# Reading a Nanobody Interface on a Yippee-like Protein, Mutation by Mutation

The target is a yippee-like protein from Poaceae, the grass family. The binder is a nanobody, a single antibody domain that usually grips its target with three variable loops, CDR1 to CDR3. All structures and binding effects described here were computed; none was measured in a laboratory.

Target sequence: MGRLFLVTLPPTGDIIYRCKHCDTHLAYATDIISKTFRCKHGKAYLFDNIVNVNVGDKDDRMMTTGLHTVCDIFCVACGSILGWKYLAAFDKSQKYKEGKFILER

Starting nanobody sequence: QVQLVESGGGLVQAGGSLRLSCGASGTIFALMYHGWYRQASGKQRELVASIDPSGITTYADSVKGRFTISRDNAKNTVYLQMNSLKPEDTAVYYCKASEITSGSLQRYWGQGTQVTVSS

This is the structural model for those sequences.
């Protein structure tokens, strides 16, 4: 049986966010861009960089800040949905999100 | 061994500008992710700006519109142009480079440069 290749985030004193289901490393807290986001079930944080996720199909979503193209993101180890990746923001003021990731809390 | 050296910090009045530079050696600069982080006294180190190998940039909400990150691959240098500085921008600013090596995300940090913004 083949092994899943996971990227390790070395424990250098920074807080590490992990998948709630399987504890797989996802991101350093130092890469949070914004803590002011919300998801359906509570708080969500916008991250500059995350690891160990699969990106799902493109989906156009009307959000409170306008139309966006996103992909859901899933833990590579357990398949749990984690949040989404912004691919495009159609409002000029929202373009800073492109290429960035939401992790739901 | 990757080495990062920051320069350009100092004391500046509110509303002023500074340009930080980060010179990199000992790695393939063009393939790495780069960023500027800051740590104010008593606080956690936080992201200020980042730039990926293709030139895509990210900014923290608190600096958006005032700070600009850029990279010059020919000079192995990352820059942070800081305009309209505020006292809350006072911090030690750190340059970072990162890459995946042997299945681990390796982060390399400079020594930091102090930026002090007086009111």
């Amino acid at each position: 049986m083949g092994r899943l290749f996971l990227v390790t985030l070395p424990p250098t004193g920074d807080i590490i966010y992990r998948c709630k289901h399987c504890d797989t490393h996802l991101a350093y807290a130092t890469d949070i861009i914004s803590k002011t986001f919300r998801c359906k079930h509570g708080k969500a944080y916008l991250f500059d960089n995350i690891v160990n996720v699969n990106v799902g199909d493109k989906d156009d979503r009307m959000m409170t800040t306008g139309l966006h193209t996103v992909c859901d993101i899933f833990c590579v180890a357990c398949g749990s949905i984690l949040g989404w990746k912004y691919l495009a923001a159609f409002d000029k003021s929202q373009k800073y999100k492109e290429g960035k990731f939401i992790l739901e809390r | 061994q990757v080495q990062l050296v920051e320069s350009g910090g100092g004391l500046v009045q509110a509303g002023g500008s500074l340009r930080l530079s980060c010179g990199a050696s000992g790695t393939i600069f063009a393939l790495m992710y780069h960023g500027w982080y800051r740590q104010a006294s008593g606080k956690q180190r936080e992201l200020v700006a980042s730039i990926d190998p293709s030139g895509i940039t990210t900014y923290a909400d608190s600096v958006k519109g005032r700070f600009t990150i850029s990279r010059d691959n020919a000079k192995n240098t990352v820059y942070l142009q800081m305009n309209s500085l505020k006292p809350e921008d006072t911090a030690v600013y750190y340059c970072k480079a990162s890459e995946i090596t042997s299945g681990s995300l390796q982060r390399y940090w400079g020594q930091g440069t102090q930026v002090t913004v007086s009111s």

Residues are numbered sequentially along each chain, not by an antibody scheme.

## The starting design

In the starting model, CDR3 of the nanobody lay along the target's first loop and the neighboring strand. Binder residues G103 and L105 paired backbone to backbone with target T8, while the L105 side chain rested against L9 and Y28. Binder R107 formed a salt bridge with target D14, hydrogen-bonded to T12 and T30, and lay against Y28. Binder I100 sat on V7.

CDR2 covered a second patch. Binder S50 hydrogen-bonded to target D48, and T58 reached D48, K100 and I33. Framework residues completed the contact: Y37 met T30 and D31, L47 met T30 and D48, and D61 hydrogen-bonded to S34. This design was the first reference.

## Y33S, Y59M and S102R

These mutations fell in CDR1, CDR2 and CDR3 respectively. In the reference, Y33 and S102 had no lasting contact with the target, and Y59 only grazed I33.

Predicted affinity was higher, and the mutant became the new reference, carrying all three mutations forward. M59 still only grazed I33, and neither S33 nor R102 gained a steady partner. The contacts therefore do not explain the gain, nor do they show which mutation mattered.

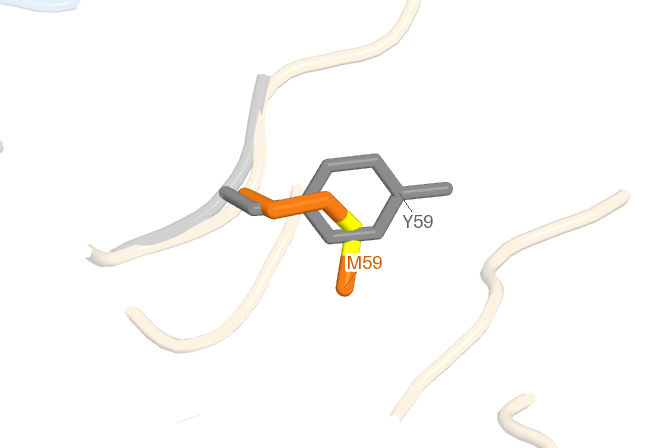
Close-up of Y59M, with the old side chain gray and the new one orange; target residues would be blue, but none is close enough to be drawn. Here and below, any dashes link polar atoms that lie close in one sampled model; the text goes by what most predictions agree on, which may be fewer bonds.

## P53T

P53 sat in CDR2, away from any steady contact with the target. Threonine is similar in size but adds a hydroxyl group.

The modelled interface was essentially unchanged, and the reference stayed as it was. T53 found no target partner either, which probably explains why the swap made so little difference.

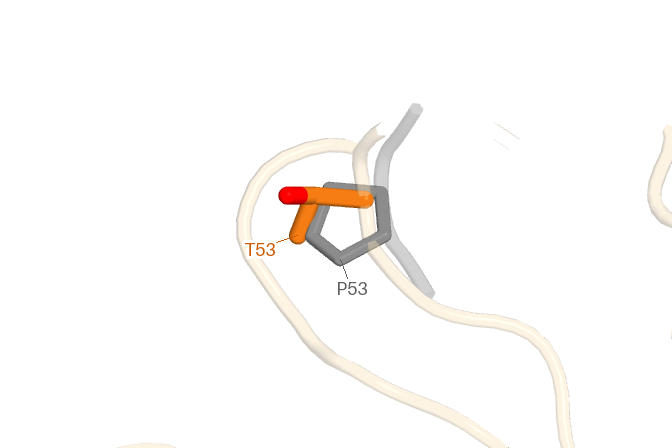
Close-up of P53T, with no target residue close enough to be drawn.

## S50L, L105Y and R107K

This mutant altered three contact residues. S50 hydrogen-bonded to target D48, L105 lay on L9 and Y28, and R107 served D14, T12, T30 and Y28. Lysine at 107 would keep the positive charge.

The combination was expected to hurt badly, so the reference was retained. The model found no dependable placement for the mutant, leaving no new contacts to interpret. One plausible contributor is L50, whose greasy side chain cannot replace serine's hydrogen bond to D48.

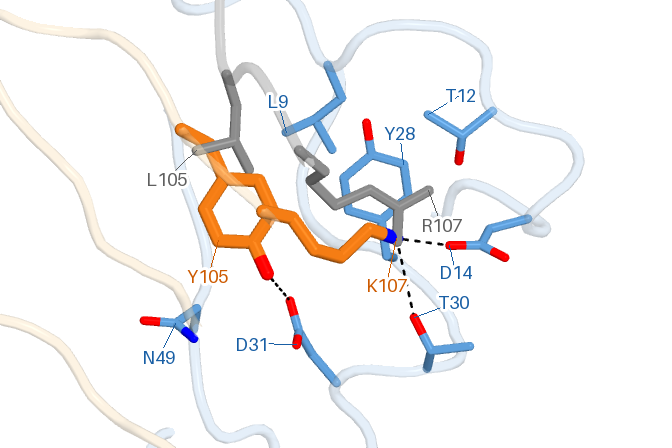
Close-up of L105Y and R107K, with target residues including L9, D14, Y28, D31 and N49.

## A30S, T58V and L105R

A30, in CDR1, had no steady contact. T58 hydrogen-bonded to target D48 and K100 and also lay against I33. L105 filled its place beside L9 and Y28.

Predicted affinity was far lower, and the reference did not change. Again the modelled pose was too uncertain to yield contacts. The likeliest problem is R105, which would put a charge where an uncharged side chain had rested on L9 and Y28, but the mutations were not separated.

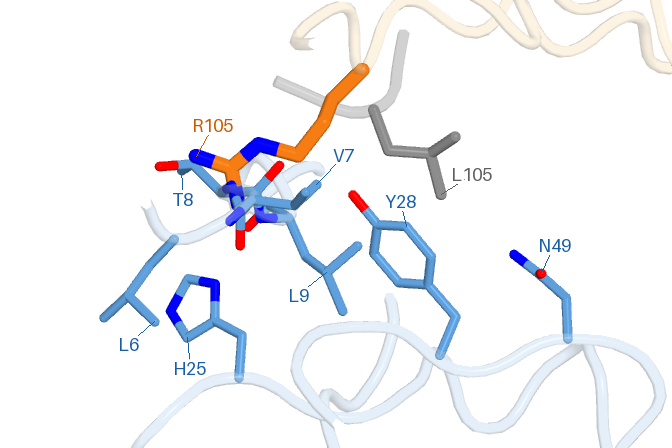
Close-up of L105R, laid onto the earlier design's pose, with target residues including V7, T8, L9, Y28 and N49.

## S50R, L105F and R107Y

Here S50, the partner of target D48, became a long, positively charged residue. L105 was exchanged for an aromatic side chain, and R107 gave up its charge for a tyrosine ring.

The modelled interface deteriorated sharply, so the reference held. No trustworthy arrangement emerged. Arginine's charge should suit D48, so its bulk in place of a small serine may have been the difficulty; the other two changes could equally have contributed.

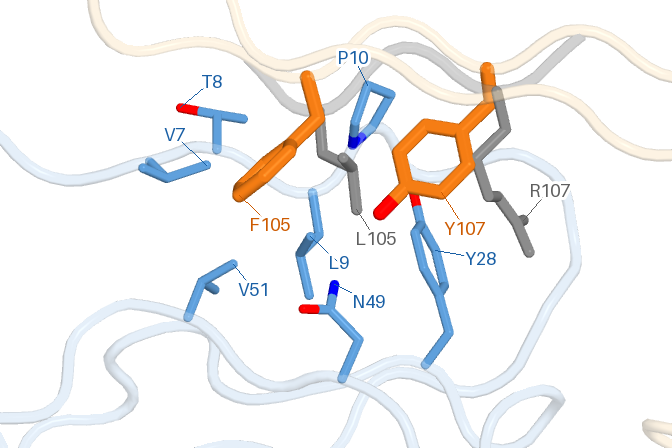
Close-up of L105F and R107Y, laid onto the earlier design's pose, with target residues including L9, P10, Y28 and N49.

## T58V, G103R, S104A and L105Y

Apart from T58 in CDR2, these mutations changed a continuous stretch of CDR3. G103 and L105 paired through their backbones with target T8, and the S104 side chain hydrogen-bonded to the backbone of that same residue.

This mutant was expected to bind much more weakly, and the reference remained in place. Its position on the target could not be modelled with confidence. Alanine lacks the hydroxyl that S104 used, a possible cause among four simultaneous changes.

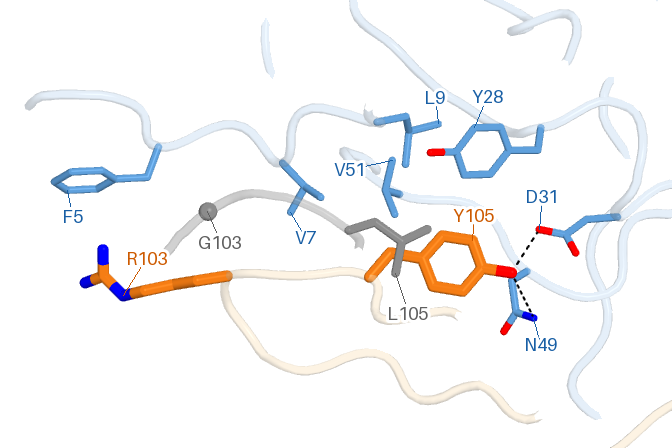
Close-up of L105Y and G103R, with target residues including F5, L9, Y28, D31 and N49.

## G103L, S104L, L105H and R107I

Four CDR3 residues changed together. The originals supplied the backbone pairing with target T8, the S104 hydrogen bond to it, the L105 contact with L9 and Y28, and the R107 salt bridge with D14.

Predicted affinity dropped steeply, leaving the reference untouched. The model offered no reliable pose. L104 could not make the side-chain hydrogen bond of S104, which may have contributed, but so many changes at once prevent any firm assignment.

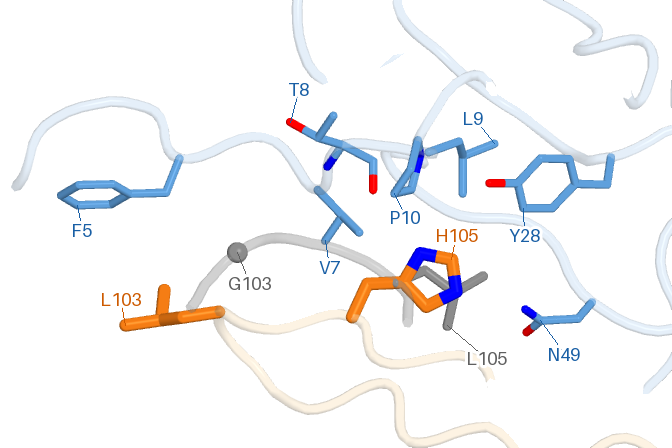
Close-up of L105H and G103L, laid onto the earlier design's pose, with target residues including F5, T8, L9 and Y28.

## T58W, G103Y and L105Y

All three positions received large aromatic residues. T58 had touched target I33, D48 and K100; G103 had paired with T8; L105 had done so too, while covering L9 and Y28.

The trio was expected to hurt severely, and the reference was kept. No stable binding mode could be assigned. Crowding is a reasonable suspicion, especially from tryptophan in place of the much smaller T58, though the result cannot be pinned on one residue.

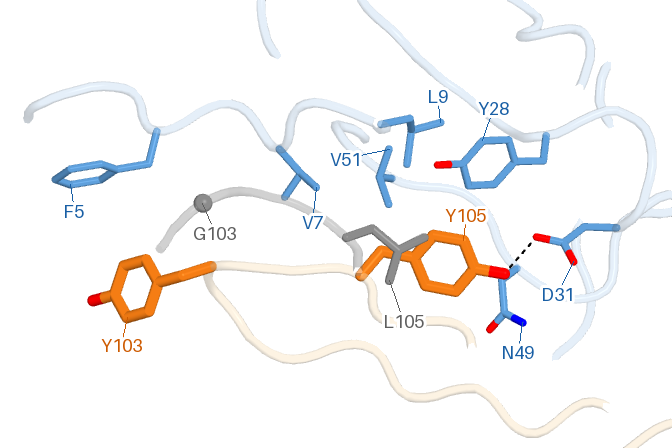
Close-up of L105Y and G103Y, with target residues including F5, L9, Y28, D31 and N49.

## S50Y, S104G, L105K and Q106N

S50 and S104 both used their side chains to hydrogen-bond, to target D48 and to the backbone of T8. L105 rested on L9 and Y28, while Q106 made only marginal contact with P10.

The modelled interface was much worse, and the reference carried on unchanged. The new side chains could not be placed reliably. K105 would bring a charge to the spot where L105 had met L9 and Y28, a likely but unproven part of the problem.

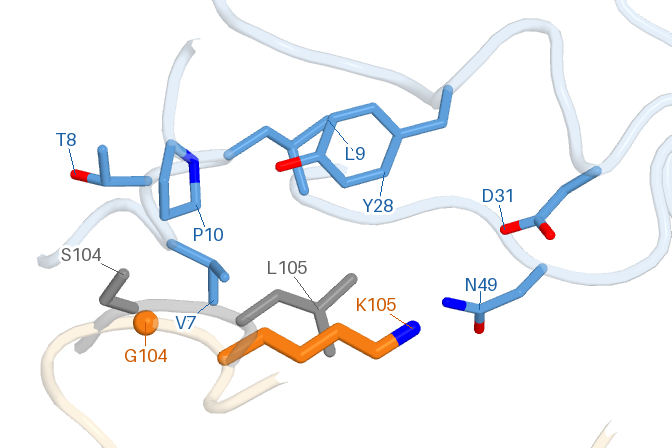
Close-up of L105K and S104G, laid onto the earlier design's pose, with target residues including T8, L9, Y28, D31 and N49.

## T58L, I100L, L105K and R107I

T58 lost its hydroxyl, I100 became its close relative leucine, L105 became charged, and R107 became uncharged. The old residues had touched, in turn, the D48 and K100 region, V7, the L9 and Y28 surface, and D14 with its neighbors.

Predicted affinity was far lower; the reference survived. Once more, no credible pose was available. The charge of K105 beside L9 and Y28 is again a fair suspect, but not an isolated one.

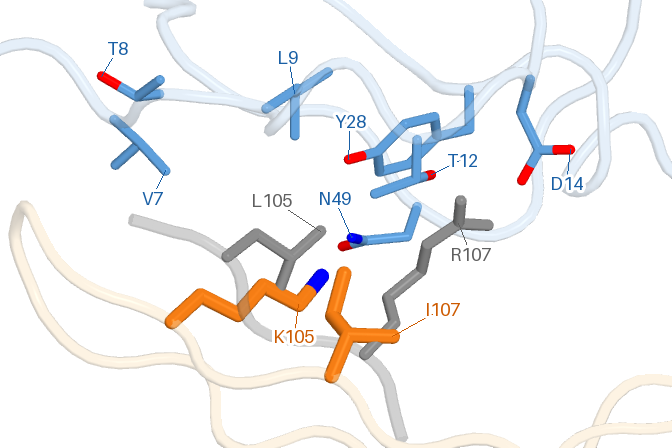
Close-up of L105K and R107I, laid onto the earlier design's pose, with target residues including L9, T12, D14 and Y28.

## M59Y, E99L and I100V

M59 skimmed target I33, E99 had no steady contact, and I100 lay on V7. Valine at 100 would stay greasy but be slightly smaller.

The mutant was expected to be much weaker, so the reference stood. Its modelled placement was not dependable. The old contacts do not explain so large a loss, since only I100 was firmly engaged and its replacement was similar.

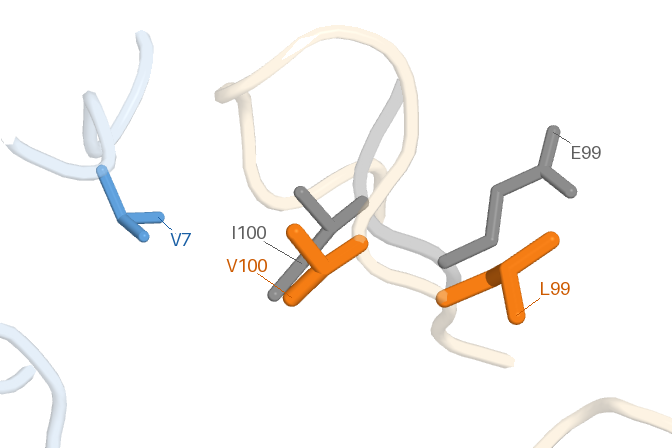
Close-up of I100V and E99L, with target residue V7.

## I56Q, T58A, G103K and L105Y

I56 made slight contact with target K100, and T58 held D48, K100 and I33. G103 and L105 both paired with T8, with L105 also covering L9 and Y28.

The modelled interface improved greatly, and all four mutations entered the new reference. The Q56 side chain hydrogen-bonded to the backbone of E98. A58 kept only I33, while K103 preserved the backbone pairing with T8. Y105 also kept that pairing, lay against Y28, D31 and N49, and hydrogen-bonded to the latter two. I100 moved from V7 to N49 and V51, and L47 from D48 to I33.

Tyrosine's mix of aromatic surface and hydrogen-bonding hydroxyl probably suited this mixed patch, although the gain belongs to the set.

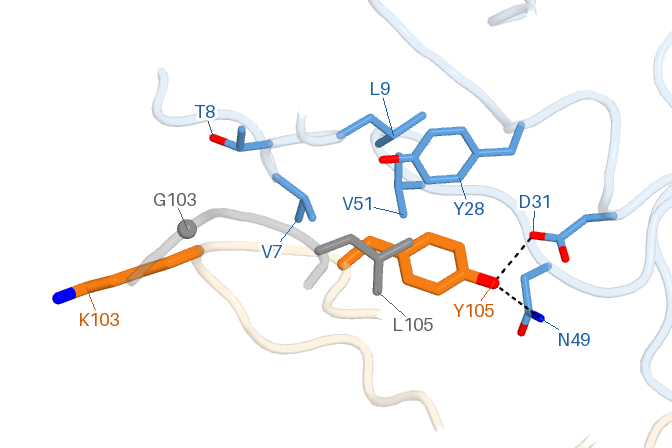
Close-up of L105Y and G103K, with target residues including T8, Y28, D31, N49 and V51.

## R107L

This single mutation replaced the CDR3 arginine that had bridged to target D14, hydrogen-bonded to T12 and T30, and lain on Y28.

Predicted affinity was higher, and R107L joined the reference. L107 still rested on Y28, while framework residue R45 formed a salt bridge with D14. The backbone bonds from K103 to T8 and the I100 contact with V51 disappeared. A likely reason for the net gain is that leucine suited Y28 while R45 supplied the charge for D14.

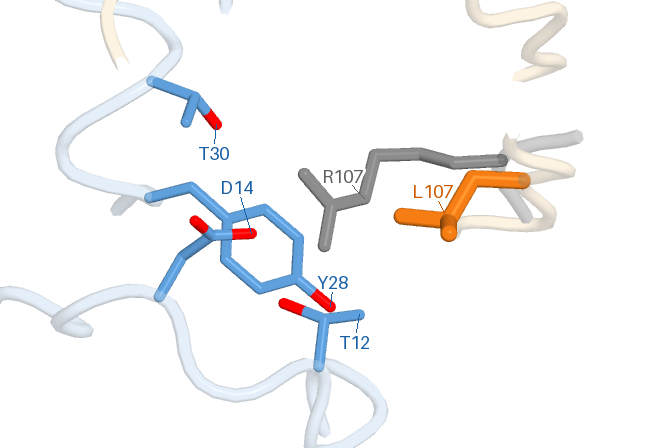
Close-up of R107L, with target residues T12, D14, Y28 and T30.

## T101I

T101, near the tip of CDR3, barely met target V7. Isoleucine exchanged its hydroxyl for a bulkier, greasy side chain.

This one change was expected to hurt badly, and the reference was retained. I101 had no steady partner. Y105 gained P10 but lost its hydrogen bond to D31, and I100 lost N49. The damage may therefore have been indirect, through neighboring CDR3 residues.

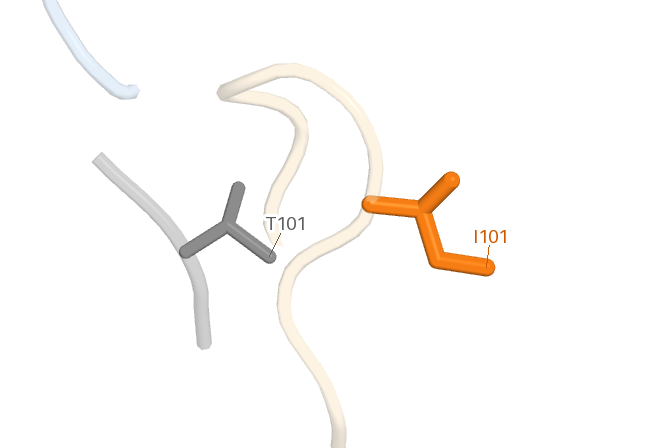
Close-up of T101I, with the old binder laid onto the new pose and no target residue close enough to be drawn.

## A58V, M59Y, R102S and K103R

A58 sat on target I33, with M59 at its edge. R102 brushed F5 and V7, and K103 lay against F5.

The modelled interface held level, so the reference kept its original residues. Each replacement met the same target residues as before. The swaps at 58 and 103 were also chemically mild, which fits the flat result.

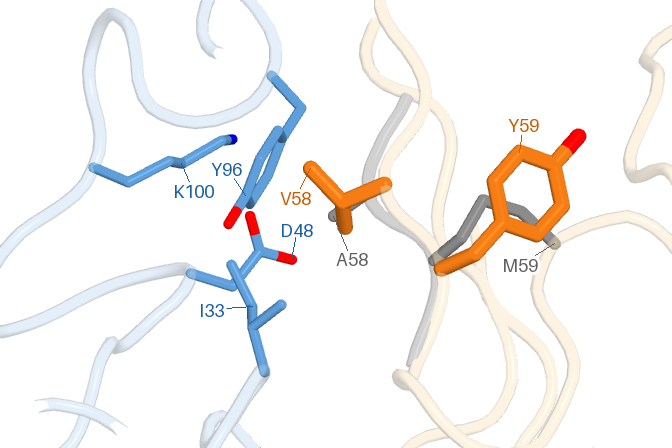
Close-up of A58V and M59Y, with target residues I33, D48, Y96 and K100.

## A30S, T57L and I100V

A30 had no steady contact, T57 only grazed target K100, and I100 lay on N49.

Predicted affinity was about the same, and none of the mutations was adopted. The backbone of L57 hydrogen-bonded to K100, while V100 made lighter contact with N49 and V51. A small gain and a small loss may have balanced.

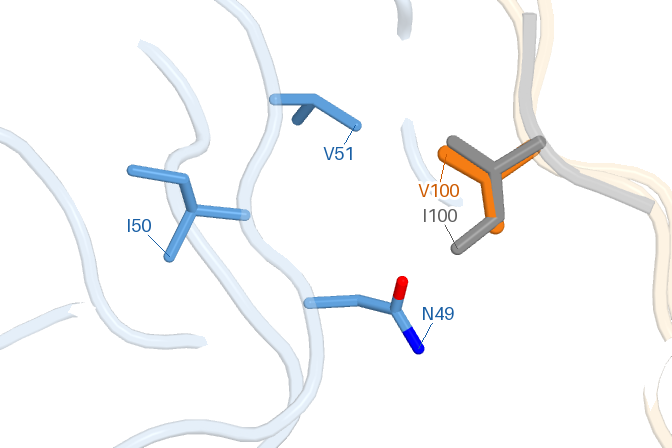
Close-up of I100V, with target residues N49, I50 and V51.

## S50G

S50 still hydrogen-bonded to target D48. Glycine removed its side chain and changed nothing else.

Predicted affinity was far lower, and the reference remained. The model no longer gave a reliable pose. Because this mutation stood alone, the loss can be tied to position 50, probably through the missing hydroxyl.

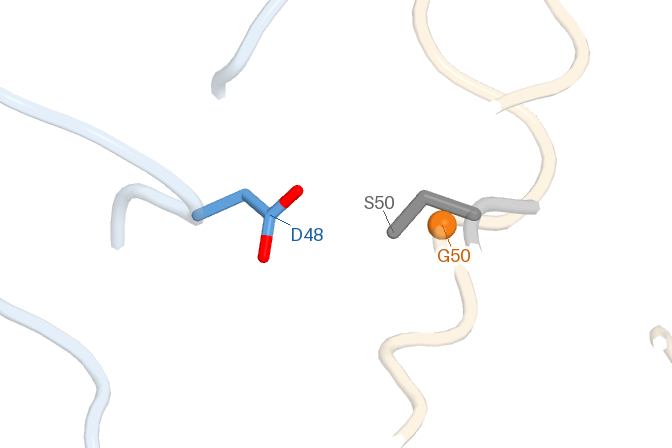
Close-up of S50G, with target residue D48.

## The final design

The best design overall was the R107L mutant, which also carried Y33S, I56Q, T58A, Y59M, S102R, G103K and L105Y. Its predicted affinity was far higher than that of the starting design.

Final nanobody sequence: QVQLVESGGGLVQAGGSLRLSCGASGTIFALMSHGWYRQASGKQRELVASIDPSGQTAMADSVKGRFTISRDNAKNTVYLQMNSLKPEDTAVYYCKASEITRKSYQLYWGQGTQVTVSS

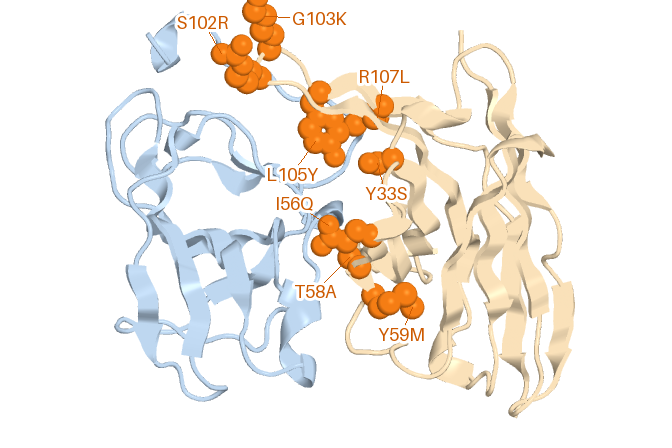
The whole final complex, with the target pale blue, the binder pale orange, and the side chains that differ from the start shown as orange spheres.

## What this target wants from a binder

The predictions favor a small, hydroxyl-bearing serine at binder position 50, facing target D48. Glycine alone was predicted to be very damaging, and leucine, arginine and tyrosine appeared only in failed combinations.

At 105, they favor tyrosine, which in the final model touched L9 and Y28 and hydrogen-bonded to D31. That preference depends on context: tyrosine also appeared in poor combinations, as did phenylalanine, histidine, lysine and arginine. At 107, leucine against Y28 was favored once the improved surroundings were in place, with R45 pairing with D14. Isoleucine, tyrosine and lysine were tried there only in earlier, unsuccessful groups.

Around I33, a small or modest greasy residue at 58 worked alongside L47; alanine and valine were equivalent within the later background. Glutamine at 56 offered a hydrogen bond to the backbone of E98, and lysine or arginine at 103 could lie against F5. The final model also used K96 for a salt bridge with D31 and D61 for a hydrogen bond to S34.

The clearest warning is to leave T101 alone, even though it barely touches the target. Keeping S104 is also prudent, because every replacement came in a poor combination. E99L deserves caution for the same reason, while position 53 appeared permissive. Above all, the predictions favor matching each side chain to its neighbors: several replacements changed their apparent value when the surrounding residues changed.